Shaping a minibinder around an open strand edge

The edge of a beta sheet poses a double chemical problem. Its backbone offers hydrogen bonds that demand precise alignment, while the side chains around it form an uneven surface of greasy, aromatic and charged groups. Here a 67-residue minibinder meets such a site on a DUF1653 domain-containing protein from Acetobacteraceae. All structures and binding effects described are computed predictions, with no experimental measurements behind them.

The target sequence: MSEQTSQNATNEQTEHPRPGLYRHYKGGLYTVICVGQHSETEEWLVTYRSEALGSYWVRPLSMWQQSVNGVPRFAYIGEDEQKNRGV

The starting binder: MTPEQRRLARRARRLLRQLLREVERNGASSKRSRRLANEIAKIAYALRGANAGPDGAPLRIDPSEDQ

The binder's first helix lays L16, L19 and L20 across target I33, C34 and Y56. Its second helix runs along target residues 34 to 38, and a short strand pairs with the backbone of target Y56 and V58. Each round makes substitutions in the best design so far, and these carry forward only if the prediction improves.

Round 1 tries D55→S, G56→I and R60→E. Loop residues D55 and G56 graze target M63, while R60, on the strand, rests against target W57. The combination is expected to reduce affinity sharply, and no reliable bound arrangement emerges. Glutamate may cover an indole ring less well than the long, cationic arginine, though losing a flexible glycine could also matter.

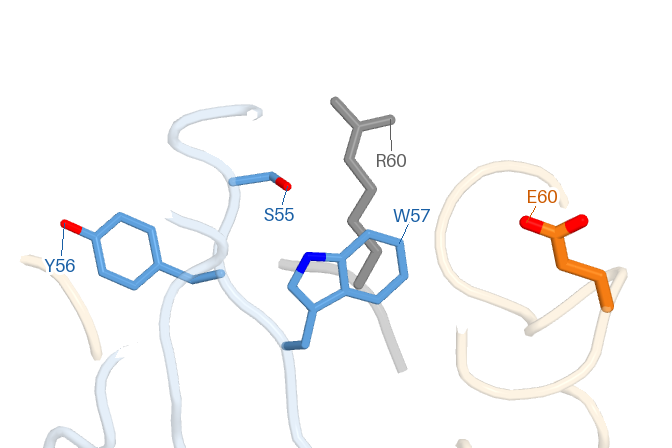
R60→E overlaid on the earlier pose near target S55, Y56 and W57, with the old side chain gray, the new one orange and target residues blue. Throughout, dashed lines are the polar contacts of just the one model drawn; the text goes by what most predictions agree on, which may be fewer bonds.

Round 2 combines L16→M, N38→F and A41→I. L16 touches target Y56, N38 hydrogen bonds to the backbone of target Q37, and A41 sits against target G36, Q37 and L45. Affinity is expected to stay about the same, so the starting design stands. In a shifted pose, M16 also reaches target T47 and I41 reaches target H38, while F38 forfeits the hydrogen bond. Binder Y45 gains hydrogen bonds to target T41 and E43, but packing is lost elsewhere, so gains and losses may cancel.

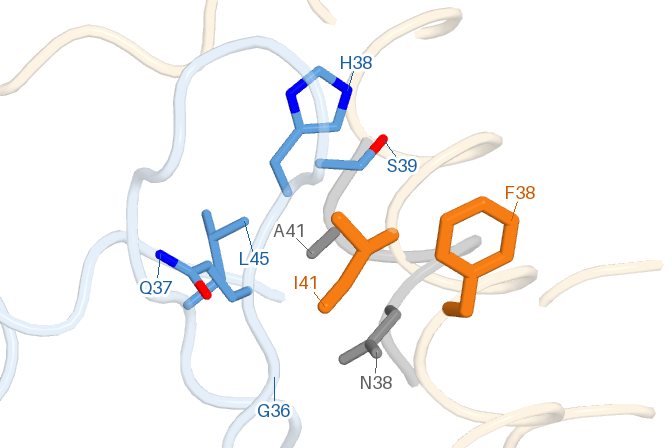
A41→I and N38→F beside target G36, Q37, H38, S39 and L45.

In round 3, L16→I alters a contact with target Y56, and L59→F alters a strand residue paired with target V58. Together they are expected to reduce affinity. Both interactions persist, but binder I61 slips off target V58 and P63 picks up target S55. These small changes do not clearly explain the decline.

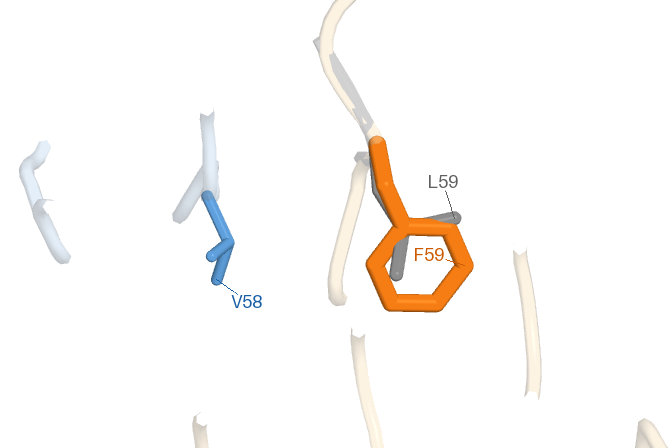
L59→F beside target V58.

Round 4 pairs L16→M with L20→G in the first helix, where both leucines touch target Y56 and L20 also covers target I33. This is expected to reduce affinity greatly, and the binder cannot be placed with confidence. Since M16 appeared in the neutral round 2, glycine is the likelier cause: it removes a hydrophobic side chain and tends to destabilize helices.

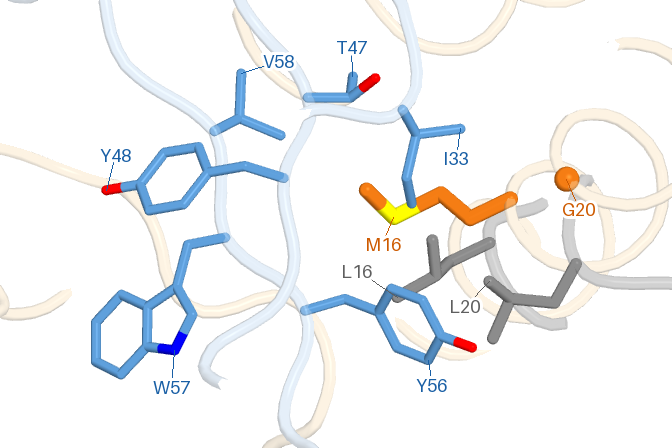
L16→M and L20→G near target I33, T47 and Y56.

Round 5 introduces L20→F, K42→R and I61→V. L20 lies on target I33 and Y56, K42 leans on target H38, and I61 pairs with target Y56 while touching V58. Conservative as they look, the substitutions are expected to reduce affinity steeply. With no dependable pose, the cause is unclear, though the hydrophobic positions may be sensitive to shape.

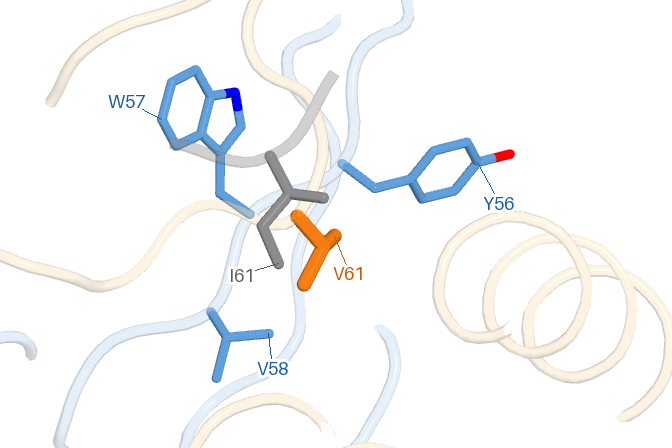
I61→V beside target Y56, W57 and V58.

Round 6 tests R48→N, at a helix position with no lasting target contact, and R60→V, against target W57. The pair is expected to reduce affinity. V60 still touches the tryptophan, while binder I61 loses target V58. A short valine may cover the ring less fully, although the removal of positive charge could also contribute.

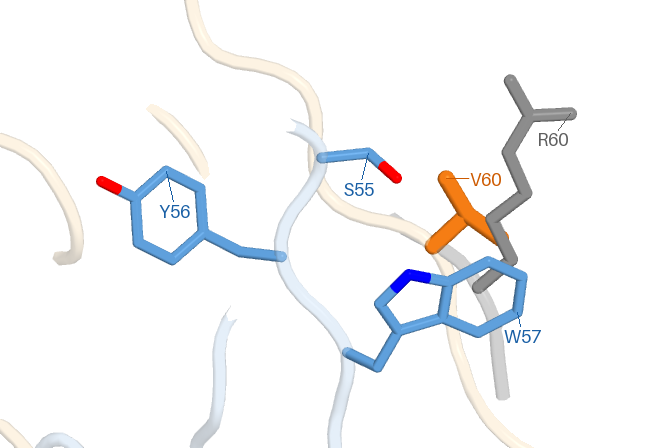
R60→V beside target S55, Y56 and W57.

Round 7 replaces two loop prolines through P54→E and P63→L. P54 has no steady partner, and P63 touches target Y56. The change is expected to enhance affinity, and both substitutions enter the best design so far. L63 stays on the tyrosine, E54 remains unengaged, and binder I61 loses target V58, so that contact is evidently dispensable. Leucine may fit the ring better, or the loops may relax, but the contacts do not settle it.

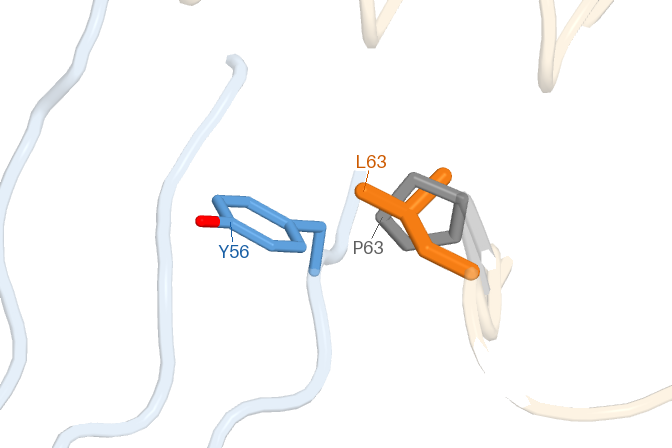
P63→L beside target Y56.

Round 8 makes A28→Y, I61→Y and L63→M. Loop residue A28 touches target P19, while I61 and L63 meet the backbone and side chain of target Y56. The set is expected to reduce affinity severely. Y28 keeps its partner, but the pose shifts: Y61 moves to target L45 and V58, and binder M63 to target P60. Binder R60 takes over the backbone pairing from positions 59 and 61, suggesting that the strand has slipped into a poorer register.

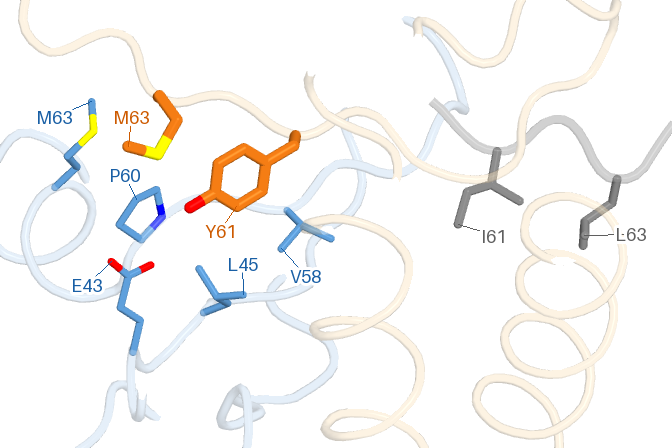
I61→Y and L63→M near target L45, V58 and P60, with the old binder overlaid on the new pose.

Round 9 brings L19→W, facing target I33 and C34, and A44→K, facing target V58. These are expected to reduce affinity by a wide margin, and no convincing complex forms. Tryptophan may crowd the first helix's contact, while lysine would push a charge against a hydrophobic valine. Either could be responsible.

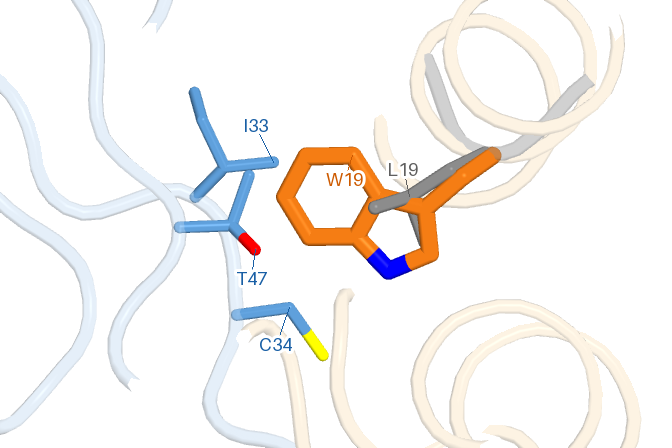
L19→W overlaid on the earlier pose near target I33, C34 and T47.

Round 10 tries A28→H, next to target P19, and P58→Y, where the strand touches target W57 and R59. The pair is expected to enhance affinity and is carried forward. H28 keeps target P19 and hydrogen bonds to the backbone of target I33. Y58 lies against target E43, L45 and P60, hydrogen bonds to that glutamate, and pairs with the backbone of target V58. Unlike proline, tyrosine has a backbone NH to donate, so it plausibly extends the strand pairing while its ring covers more surface. H28 may share the credit.

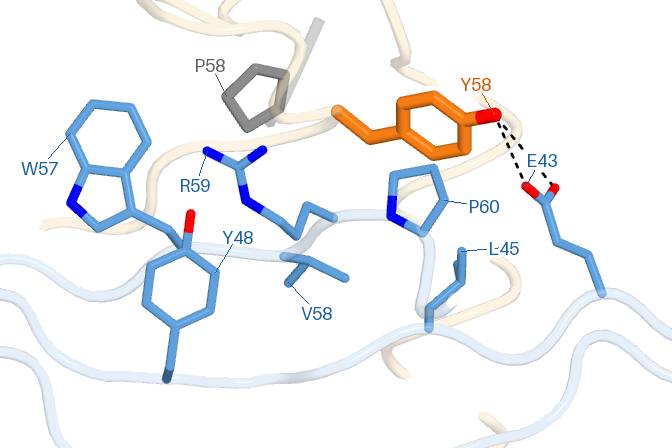
P58→Y among target E43, L45, W57, V58, R59 and P60.

Round 11 changes the second helix with A37→S, N38→D and A44→F. A37 skims target C34, V35 and G36, N38 bonds to the backbone of target Q37, and A44 touches target V58. The trio is expected to reduce affinity. S37 and D38 behave like their predecessors, and F44 also reaches target L45 and P60. Binder Y58 already uses that surface and loses its hydrogen bond to target E43, so the rings may be competing.

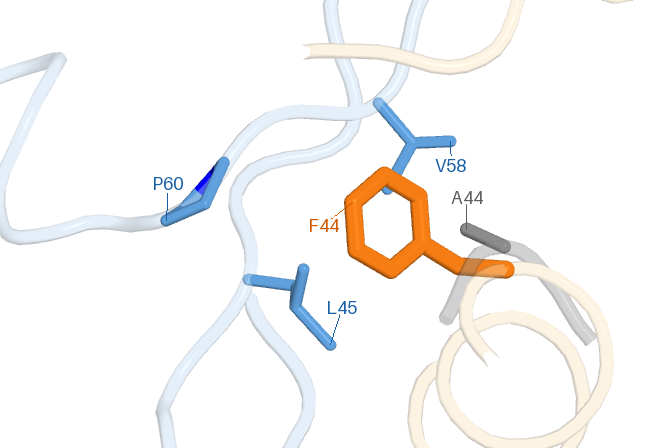
A44→F near target L45, V58 and P60.

In round 12, E54→R replaces a residue that brushes target W57, and Y58→A replaces the ring on target E43, L45 and P60. This is expected to reduce affinity. R54 finds no steady partner, and A58 touches only target R59. The backbone pairing with target V58 disappears even though alanine has an NH, which suggests that the side chain helps position the strand.

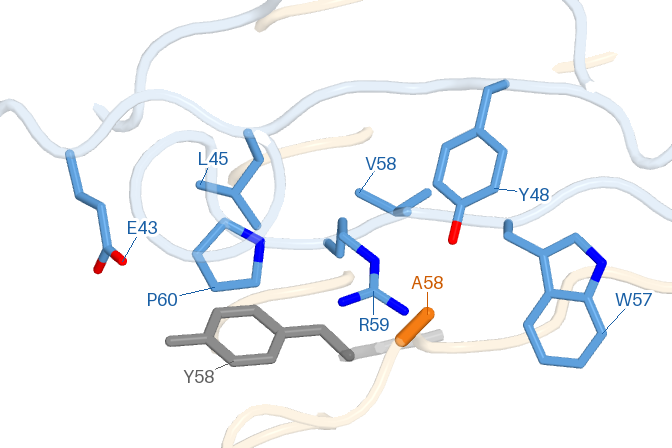
Y58→A among target E43, L45, V58, R59 and P60.

Round 13 installs D55→Y and I61→Y. In the best design so far, D55 makes a backbone hydrogen bond with target R59, and I61 pairs with target Y56. The tyrosines are expected to reduce affinity. Y61 keeps the pairing, but Y55 only grazes target R59, and binder R60 leaves target S55. The lost loop bond may matter, as may the extra bulk at 61.

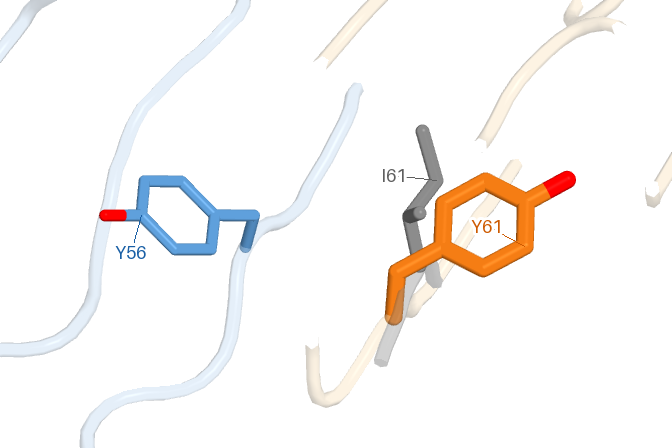
I61→Y beside target Y56, with the old binder overlaid on the new pose.

Round 14 combines K42→E, against target H38, with E54→P, at the fringe of target W57. Expected affinity is essentially unchanged, and neither substitution is kept. E42 hydrogen bonds to target H38 and S39, while P54 makes no lasting contact. New surface hydrogen bonds may gain little because they replace bonds to water.

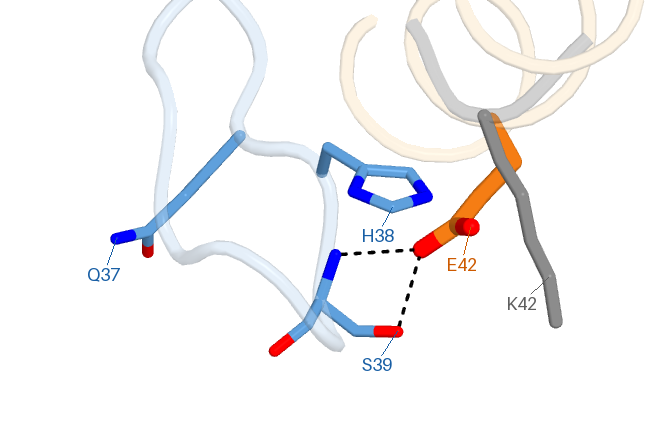
K42→E beside target Q37, H38 and S39.

Round 15 tests A44→V, D55→E and L59→I. A44 and L59 both touch target V58, and D55 bonds with target R59. These are expected to reduce affinity greatly. V44 stays on the valine, I59 retains only its backbone pairing, and E55 loses its hold. Beta-branched side chains may fit poorly around target V58, though the detached loop residue is another candidate.

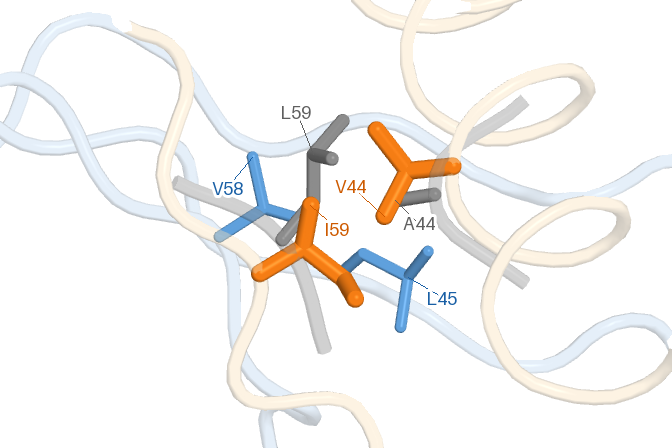
L59→I and A44→V near target L45 and V58.

Round 16 makes A41→L, over target G36 and L45, and I61→L, opposite target Y56. The leucines are expected to reduce affinity sharply. L41 adds target Q37, L61 keeps its pairing, and binder R60 loses target S55, none of which explains so large a drop. A bigger residue at 41 was tolerated in round 2, so suspicion leans toward position 61.

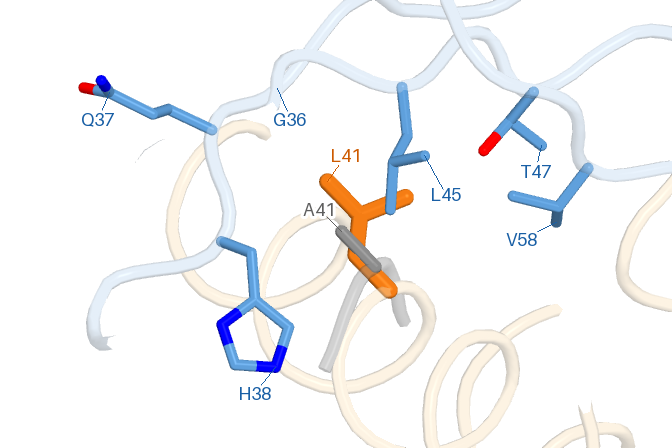
A41→L near target G36, Q37, H38 and L45.

Round 17 introduces L20→K, at target I33 and Y56, and Y58→E, at target E43, L45 and P60. This pair is expected to reduce affinity severely. K20 hydrogen bonds to target Y56 but abandons I33. E58 keeps the backbone pairing and touches target R59 and P60, giving up E43 and L45. Both charges probably sacrifice hydrophobic cover, and target E43 may repel the new glutamate.

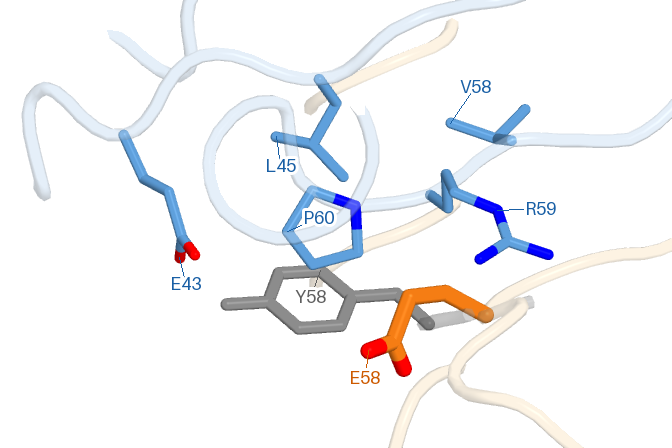
Y58→E among target E43, L45, V58, R59 and P60.

Round 18 tries L16→S, R60→N and D62→Q. L16 rests on target Y56, R60 spans target S55 and W57, and D62 skims that serine. The set is expected to reduce affinity steeply. S16 still meets the tyrosine, N60 keeps only the tryptophan, and Q62 settles on the serine. Among other changes, binder L20 loses target Y56 and K42 loses target H38. Short polar side chains probably cover the aromatic rings poorly.

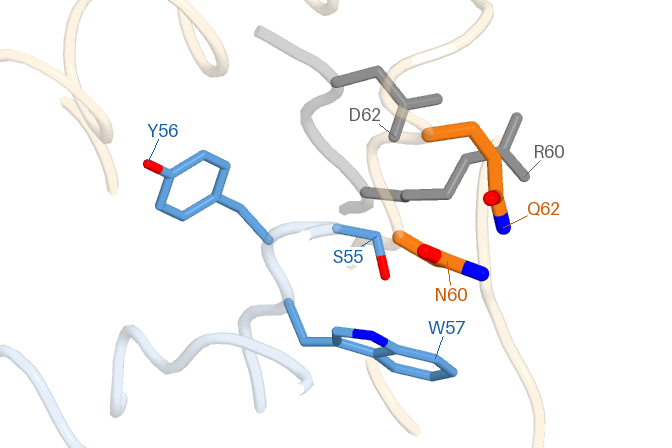
R60→N and D62→Q beside target S55, Y56 and W57.

Round 19 combines S33→Y, E54→K and R60→M. Binder S33, in the second helix, lightly touches target C34, E54 brushes target W57, and R60 lies on target S55 and W57. The combination is expected to enhance affinity, and all three are kept. Y33 covers target C34 and bonds to the backbone of target I33 in place of binder H28. K54 now rests on target W57, and M60 preserves arginine's contacts. Long, flexible side chains may suit the indole, while the tyrosine may seat the helix, whose A37 and A41 regain target C34 and Q37. No single substitution can be credited.

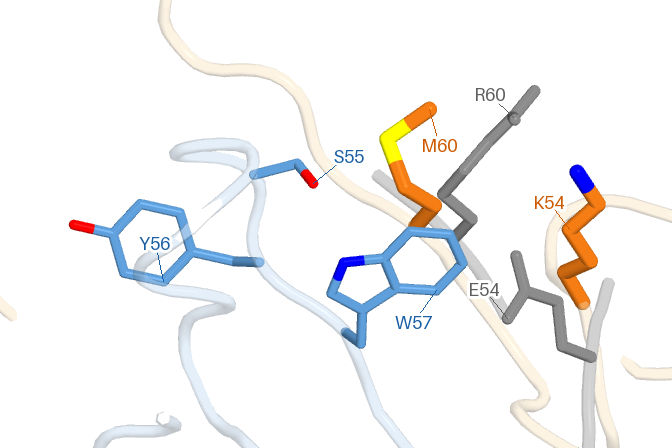
R60→M and E54→K beside target S55, Y56 and W57.

This design is the best overall. It carries A28→H, S33→Y, P54→K, P58→Y, R60→M and P63→L, which together are expected to enhance affinity greatly over the start, with a confidently predicted interface.

The final binder: MTPEQRRLARRARRLLRQLLREVERNGHSSKRYRRLANEIAKIAYALRGANAGKDGAYLMIDLSEDQ

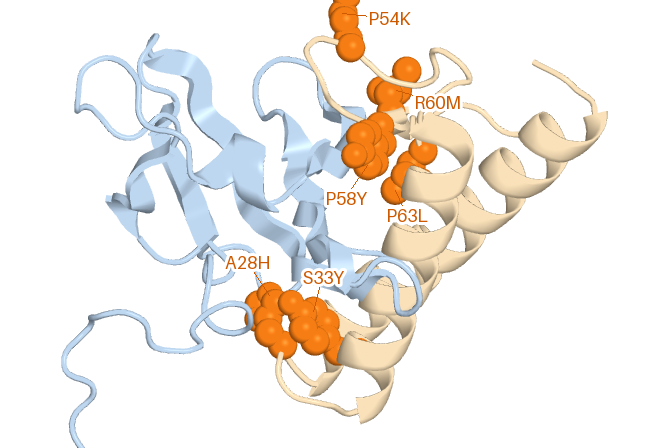
The final complex, with the target pale blue, the binder pale orange and side chains that differ from the start as orange spheres.

For this target, the predictions favor a binder strand whose positions 58, 59 and 61 pair with the backbone of target V58 and Y56. Along it they favor tyrosine at 58 to reach target E43, L45 and P60, leucine at 59, isoleucine at 61, and a long side chain such as methionine or arginine at 60 against target W57. Binder leucines at 16, 19, 20 and 63 cover target I33, C34 and Y56, and a small alanine at 44 fits over target V58. Binder H28, Y33 and K54 suit the rim, though each arrived with other substitutions.

The predictions disfavor charge at binder positions 20 and 58, short or acidic residues at 60, and extra bulk at 44. Every variant that alters L20, A44, D55, L59 or I61 fares worse, even with conservative replacements, although none tests those positions alone. Added contacts are not enough in themselves: the favored designs extend the interface while keeping the strand in register and the hydrophobic surface covered.